A tyrosine on a short helix near the start of the target's chain marked this binding site, offering a broad aromatic face beside a loop of glycine, isoleucine and proline. The target was an isochorismatase-like domain-containing protein from Ophiostomataceae, possibly just one domain of it, and the binder was a 63-residue minibinder with three helices. All structures and effects on binding described here were computed, not measured.

Target sequence: MAPQNIRAIYGIPPSLPSLTDSVLVLIDTQGEYAHGLLKVEKAAETRAVIKGLLDRYRAAGPNSVVHVAQANREGAPVFTPGTPLADILPELTPTDSEPVVYKRHATAFTGTTFQQELDKISKKKLVVVGYMAHNCVSATVRAAAELGYDVYAVRDAVGDRDLPGATAEELVRVSLIELADVVATIIDSKDVQ

Starting binder sequence: SNPTALEVYHEAQANGATKLEAAKIVKEFLEKRTARTDPDSERGKADRDYLQKLKGYLALFEP

Co-folded model of the target and the binder:
Amino acid sequence: MAPQNIRAIYGIPPSLPSLTDSVLVLIDTQGEYAHGLLKVEKAAETRAVIKGLLDRYRAAGPNSVVHVAQANREGAPVFTPGTPLADILPELTPTDSEPVVYKRHATAFTGTTFQQELDKISKKKLVVVGYMAHNCVSATVRAAAELGYDVYAVRDAVGDRDLPGATAEELVRVSLIELADVVATIIDSKDVQ
Amino acid sequence: SNPTALEVYHEAQANGATKLEAAKIVKEFLEKRTARTDPDSERGKADRDYLQKLKGYLALFEP
């Protein structure tokens, strides 16, 4: 018998988001993950997928994109303020109408304006992309699910790095499996309708 | 009419409900239907089974 996730055991069917009924949430799409000490595997591939999604959301209408960025202390060894490592990746530069939420914790919610920005948009589906799958992506998805959002994590638009004992591929795969158990629906970028 | 529980769920989602909101709607629907359905009938048993599942799901996210 194939294993079932908790959501399936409780009889809750999967669903899909659309460009018009969801918010694209970009988690920490910053230079550190492309070029820094925290460089992720397949950064070029995942950032290209994220750009494609961003273009589609922008074309579909306003008020559907929120950027989240790690904002570490002066002199920090990662996301070092005042360096390109702290900057959002250039092809993903926020427009004036797209909010940017700065955080110091794994979850986008703690001590930030993230909830307030989501309330302004008033959409209940969150499509989450970015880095790292096991850390800030997972923390934000879990917190959002507990707050009642329908959360979607985009498999081909999240990434991770090798850790002691696990490859980046393993971390992305297992992190997304864990979220799929009850807190999120895992989709590919092409599944956004 | 006599929709399935899943049909009620999908209609709620089509009207903008989240999974939690749709689960609450179906729970309330089934509470009413099970109150007026023979508990030993096939429908009564199926509805009560799904009602318990929905209650379990909602409990994971309620304070």

In the starting model, binder helix 1 laid Leu6, Tyr9 and His10 against target Pro13. The following loop and the start of helix 2 met target Lys124, Gly148 and Asp150. Helix 3 gathered Lys53, Tyr57 and Leu60 around that tyrosine, target Tyr10, while binder Phe61 reached target Ala145 and Val182. Each variant was made by editing the working design, meaning the best binder so far.

The first variant, Lys19→Glu + Tyr50→Trp + Leu60→Phe, scored below the starting design. On binder helix 2, Lys19 had formed a salt bridge with target Asp150. Glu19 kept the backbone hydrogen bond to that aspartate and paired with target Arg7, but it also put negative charge beside Asp150, a plausible cost. On helix 3, Trp50 still hydrogen-bonded to target Gly11 but no longer packed against it, and Phe60 rested on target Val182 instead of Tyr10. These edits were dropped.

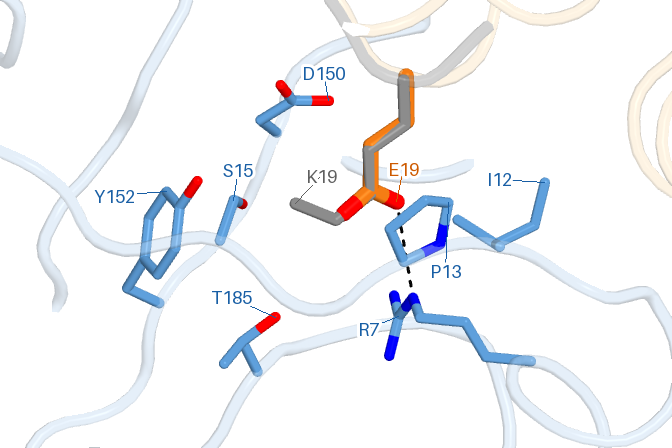
Lys19→Glu is shown with the old side chain in gray, the new one in orange, and target residues including Arg7, Ile12 and Asp150 in blue. Throughout, dashed lines are the polar contacts of just the one model drawn; only those that persist from model to model count as bonds in the text.

Leu20→Met + Lys53→Arg + Tyr57→Leu was expected to hurt badly. Binder Leu20 had touched target Gly148, while binder Lys53 and Tyr57 had both leaned on target Tyr10. The variant could not be placed reliably on the target, so there were no new contacts to read. Disturbing the packing around Tyr10 was one possible cause.

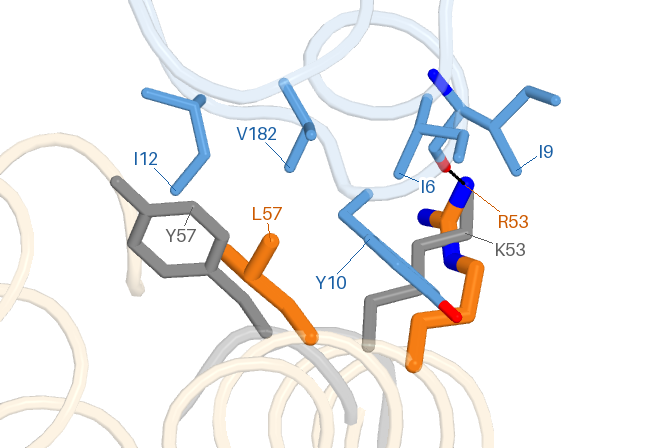
Tyr57→Leu and Lys53→Arg are shown with target Ile6, Tyr10, Ile12 and Val182.

With Leu6→Ile + Lys19→Trp + Leu54→Met, the binder scored far below the working design and had no dependable pose. Its Leu6 had rested on target Pro13, and its Leu54 had only grazed target Tyr10 and Ile12. A rigid indole at position 19 may have fitted poorly where flexible lysine had lain against target Ile12 and Asp150.

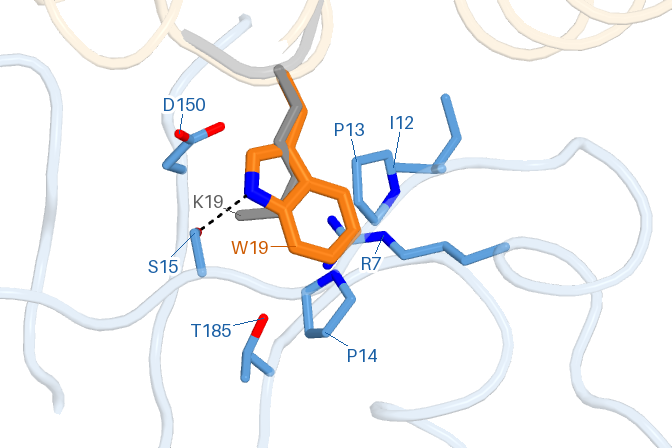
Lys19→Trp appears among target Arg7, Ile12, Ser15 and Asp150.

His10→Asn + Glu42→Pro + Tyr50→His also scored far below, leaving the binding geometry uncertain. Binder His10 had covered target Pro13, and Tyr50 of the binder had hydrogen-bonded to the backbone of target Gly11, which a shorter histidine might not reach. Position 42 had no lasting target contact, but proline lacks a backbone amide hydrogen and could have unsettled helix 3.

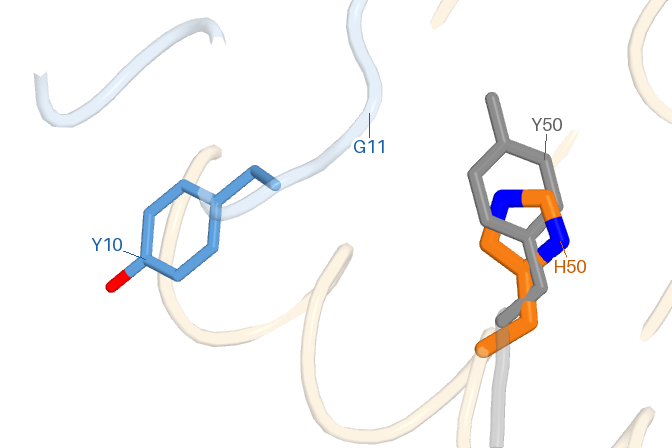
Tyr50→His is drawn beside target Tyr10 and Gly11.

The combination Leu6→Ile + His10→Gln + Gly16→Leu was expected to hurt greatly, and no trustworthy complex emerged. The helix 1 edits altered side chains that had lain on target Pro13, and beta-branched isoleucine suits a helix less well than leucine. Binder Gly16 had merely brushed target Lys124, but loop glycines often adopt backbone angles that are difficult for leucine.

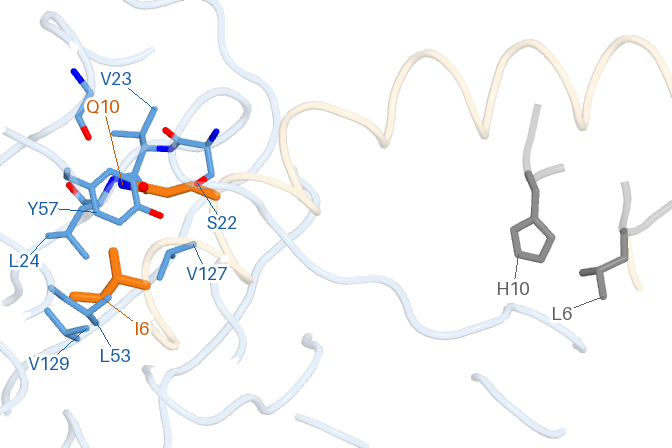
Leu6→Ile and His10→Gln are laid onto the earlier design's pose, with target Ser22, Val23, Leu24 and Val127 among the residues drawn.

The single edit Gln13→Arg scored above the working design. On binder helix 1, glutamine had scarcely reached target Ser15 and Asp150. The longer, positively charged arginine hydrogen-bonded to Ser15 and formed a salt bridge with Asp150. These gains apparently outweighed the nearby like charge of target Lys125, the loss of binder Lys19's own salt bridge to Asp150, and the loss of binder Tyr9's contact with target Ile12. Arg13 was carried forward.

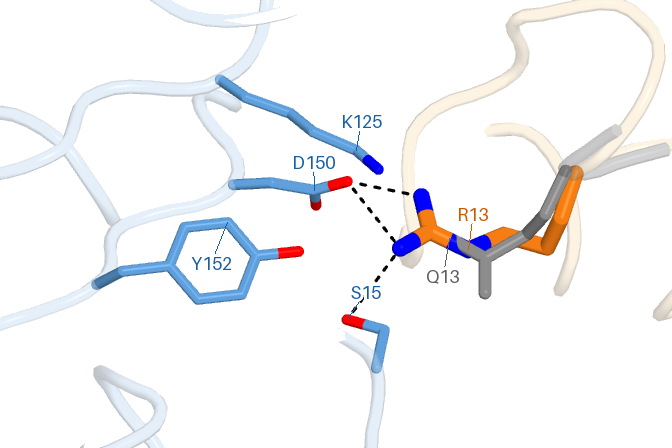
Gln13→Arg is shown with target Ser15, Lys125, Asp150 and Tyr152.

Leu6→Trp + Arg13→Val + Glu21→Leu scored far below this new working design. Hydrophobic side chains replaced binder Arg13, which had paired with target Asp150, and binder Glu21, which had paired with target Lys124. Losing those salt bridges could explain why no clear pose was found, as could the added bulk at position 6 beside target Pro13.

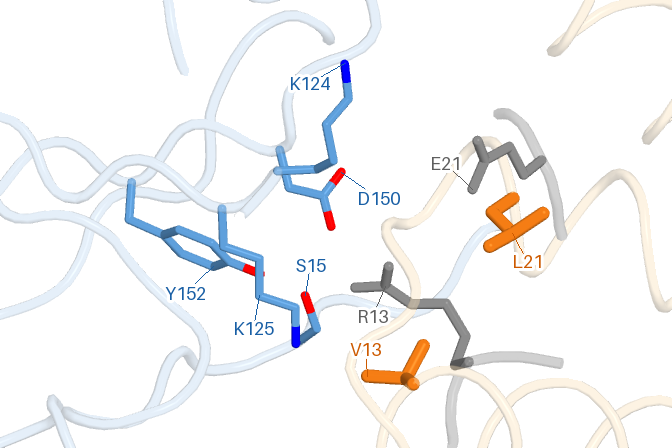
Arg13→Val and Glu21→Leu appear with target Ser15, Lys124, Lys125 and Asp150.

On its own, Lys53→Asp was expected to hurt severely. This helix 3 lysine had lain against target Tyr10, and without it the binder's placement became uncertain. Lysine has a long hydrocarbon stem and a positive tip, both of which suit an aromatic ring. Short, negative aspartate offers neither, which probably accounted for the result.

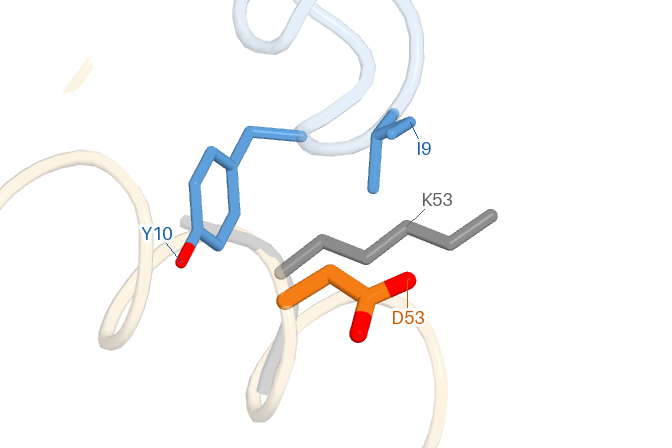
Lys53→Asp is overlaid on the earlier design's pose beside target Ile9 and Tyr10.

Tyr50→Trp + Leu54→Ala + Phe61→Ile, all on helix 3, scored far below the working design and gave no reliable complex. Trp50 had been compatible with a defined pose in the first variant, which cast some suspicion on the other edits. Isoleucine may have covered target Ala145 and Val182 less well than the phenyl ring had, and alanine at position 54 may have weakened the binder's own packing.

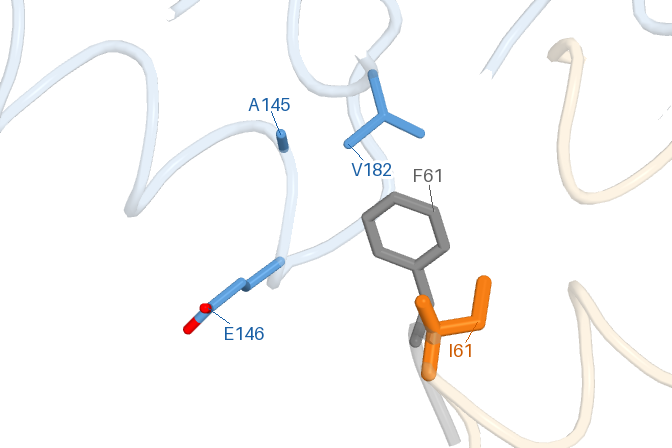
Phe61→Ile is placed on the earlier design's pose with target Ala145, Glu146 and Val182.

The edits Arg13→Lys + Leu54→Glu + Tyr57→Glu were expected to hurt a great deal, and their contacts could not be established. Binder Tyr57 had been nestled against target Tyr10, Ile12 and Val182, with binder Leu54 at the edge of that patch. Carboxylates are costly to bury against such a nonpolar surface. Lys13 kept the positive charge but lacked arginine's range of hydrogen bonds.

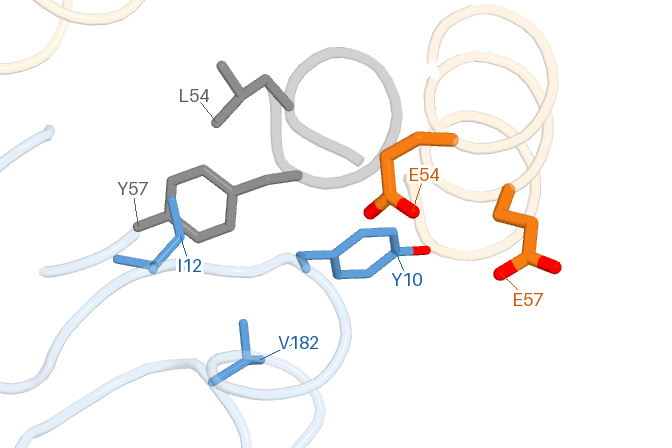
Tyr57→Glu and Leu54→Glu are laid onto the earlier design's pose near target Tyr10, Ile12 and Val182.

His10→Arg + Thr18→Met + Tyr57→Arg likewise scored far below, without a convincing pose. Arginine put a charge where the ring of binder Tyr57 had met the nonpolar patch, and may have suited it as poorly as glutamate. However, the variant also changed binder His10, against target Pro13, and the loop residue Thr18, against target Lys124 and Asp150.

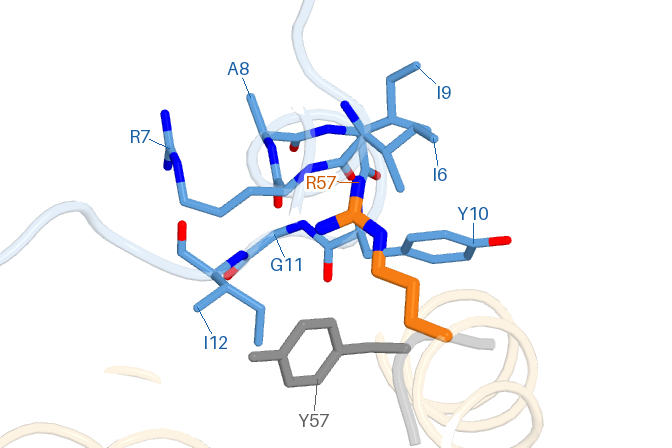
Tyr57→Arg is overlaid on the earlier design's pose with target Ile6 through Ile12.

Tested alone, Tyr57→Leu scored far below the working design. Leucine preserved the hydrophobic character of the position facing target Tyr10, Ile12 and Val182, yet the model no longer settled on a binding mode. The site therefore seemed to need something more from tyrosine: its reach, its flat ring or its hydroxyl. This edit might also have sufficed to explain the second variant.

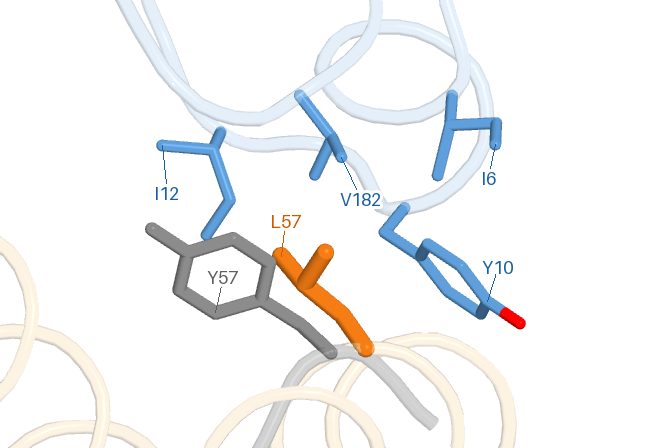
Tyr57→Leu is set on the earlier design's pose among target Ile6, Tyr10, Ile12 and Val182.

Glu11→Gln + Lys19→Ile + Asp38→Ala was expected to help. Of these binder positions, only 19 was in steady contact with the target. Its lysine had already lost the salt bridge to target Asp150, and isoleucine kept the backbone hydrogen bond and packing there while giving up contact with target Ile12. Elsewhere, binder Arg13 gained a hydrogen bond to target Tyr152, and binder Tyr57 traded target Val182 for packing and a hydrogen bond with target Arg7. Binder Thr18 slipped off Asp150, and binder Glu21 lost its salt bridge to target Lys124. The benefit may have come from this resettling, though no single edit could be credited. All three entered the working design.

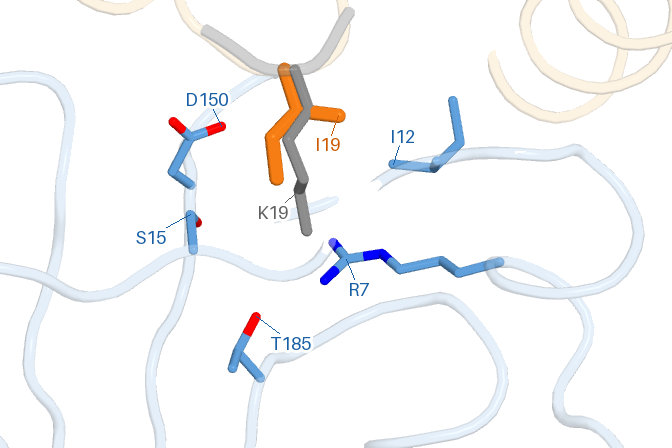
Lys19→Ile is shown with target Arg7, Ile12, Ser15 and Asp150.

Ile19→Tyr + Tyr50→Trp + Lys53→Met scored far below the updated design and could not be positioned with confidence. As with tryptophan earlier, a large ring at binder position 19 may have crowded the backbone's approach to target Asp150. Met53 also removed the positive charge beside target Tyr10, and Trp50 changed the side chain that met target Gly11.

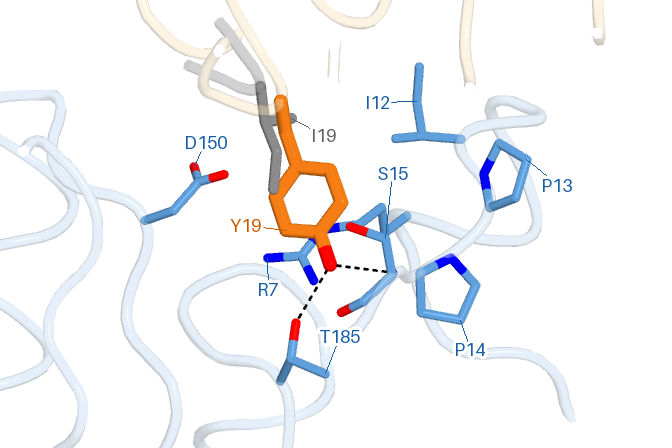
Ile19→Tyr appears among target Arg7, Ile12, Pro13 and Asp150.

Together, Lys53→Tyr + Leu54→Trp + Leu60→Ala were expected to hurt heavily. Binder Lys53 had packed against target Tyr10, which binder Leu54 and, by this stage, Leu60 touched only lightly. No credible pose showed what replaced those contacts, but adjacent bulky rings could have overfilled this face of helix 3.

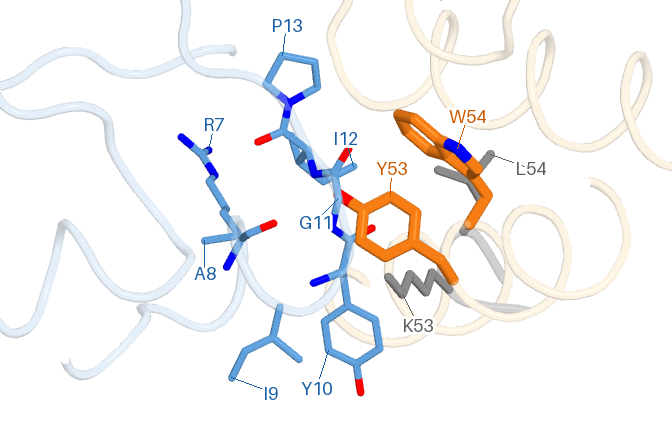
Lys53→Tyr and Leu54→Trp are laid onto the earlier design's pose along target Arg7 through Pro13.

His10→Glu + Val26→Thr + Phe61→Trp scored above the working design. Near the end of helix 3, Trp61 retained phenylalanine's contacts with target Ala145 and Val182 and extended to target Glu146 and Val183. Binder Glu10 only skimmed target Pro13, where histidine had packed, but binder Leu6 settled against that proline again. Position 26 had no regular target contact before or after. The indole's wider coverage was the most visible explanation, although it was not tested separately. All three edits were kept.

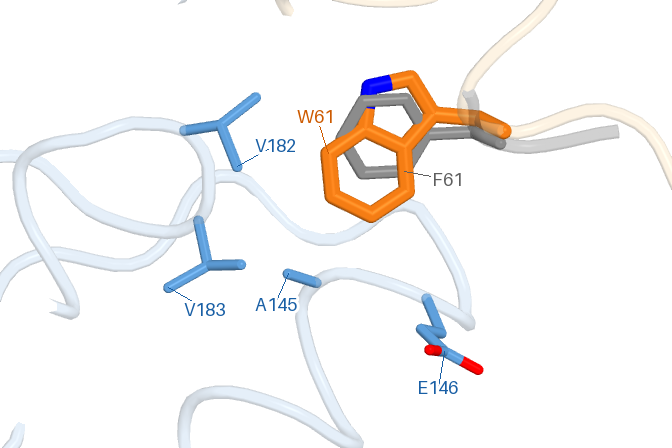
Phe61→Trp is drawn with target Ala145, Glu146, Val182 and Val183.

Arg13→Trp + Tyr57→Trp + Trp61→Tyr was expected to hurt sharply, and the arrangement of the complex was left unresolved. Tryptophan at binder position 13 could not reproduce arginine's salt bridge to target Asp150 and was unlikely to bridge target Ser15 and Tyr152. The other edits removed the tyrosine bonded to target Arg7 and shrank the ring lying over target Val182 and Val183.

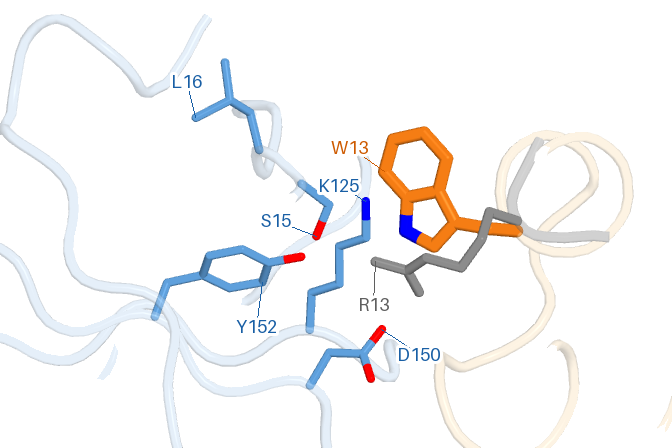
Arg13→Trp is overlaid on the earlier design's pose with target Ser15, Lys125, Asp150 and Tyr152.

Tyr9→Met + Gly56→Tyr + Tyr57→Trp scored far below the working design, although it retained a defined pose. Binder Met9 still lay on target Pro13, and Tyr56 packed against target Tyr10, which glycine had hardly reached. Binder Trp57 kept the old packing and added target Val182, but lost the hydrogen bond to target Arg7. Binder Arg13 and Ile19 gained contacts along the target loop from Ile12 to Ser15, while binder Trp61 lost target Val183. The losses may have mattered, but the contacts did not explain so large a drop.

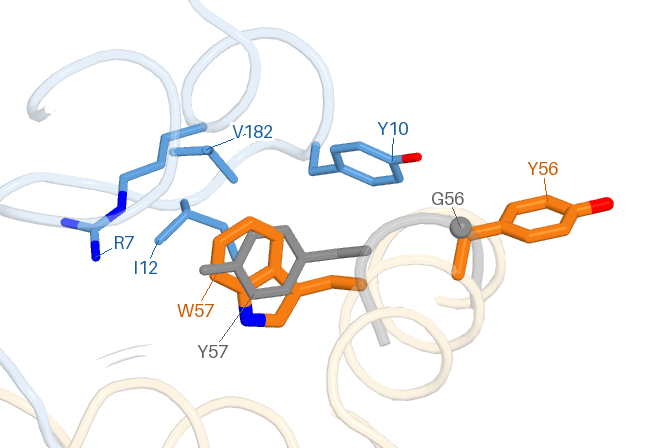
Tyr57→Trp and Gly56→Tyr are shown with target Arg7, Tyr10, Ile12 and Val182.

The best design overall thus carried His10→Glu + Glu11→Gln + Gln13→Arg + Lys19→Ile + Val26→Thr + Asp38→Ala + Phe61→Trp. It scored far above the starting design, and its interface was predicted with confidence.

Final binder sequence: SNPTALEVYEQARANGATILEAAKITKEFLEKRTARTAPDSERGKADRDYLQKLKGYLALWEP

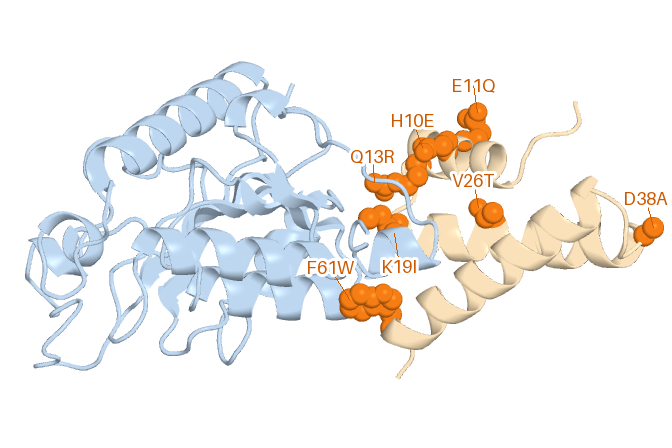
The whole final complex is shown with the target in pale blue, the binder in pale orange, and side chains that differ from the start as orange spheres.

Around target Tyr10, the predictions favored a long, positive side chain at binder position 53 and a tyrosine at 57, able both to pack and to hydrogen-bond with target Arg7. At target Asp150, they favored arginine at binder position 13, which also reached target Ser15 and Tyr152. These preferences had support from single edits. Less directly, the predictions favored isoleucine at binder position 19, with its backbone bond to Asp150, and a broad tryptophan at 61 over target Ala145, Glu146, Val182 and Val183. The binder completed the modelled interface with Leu6 and Tyr9 on target Pro13, Thr18 on target Lys124 and Asp150, Tyr50 on target Gly11, and Leu60 on target Tyr10.

The clearest things to avoid in the binder were aspartate at 53 and leucine at 57. On the weaker evidence of combined edits, the predictions also disfavored replacing Arg13 or Tyr50, putting a charge or tryptophan at 57, and placing an acid or a large aromatic ring at 19.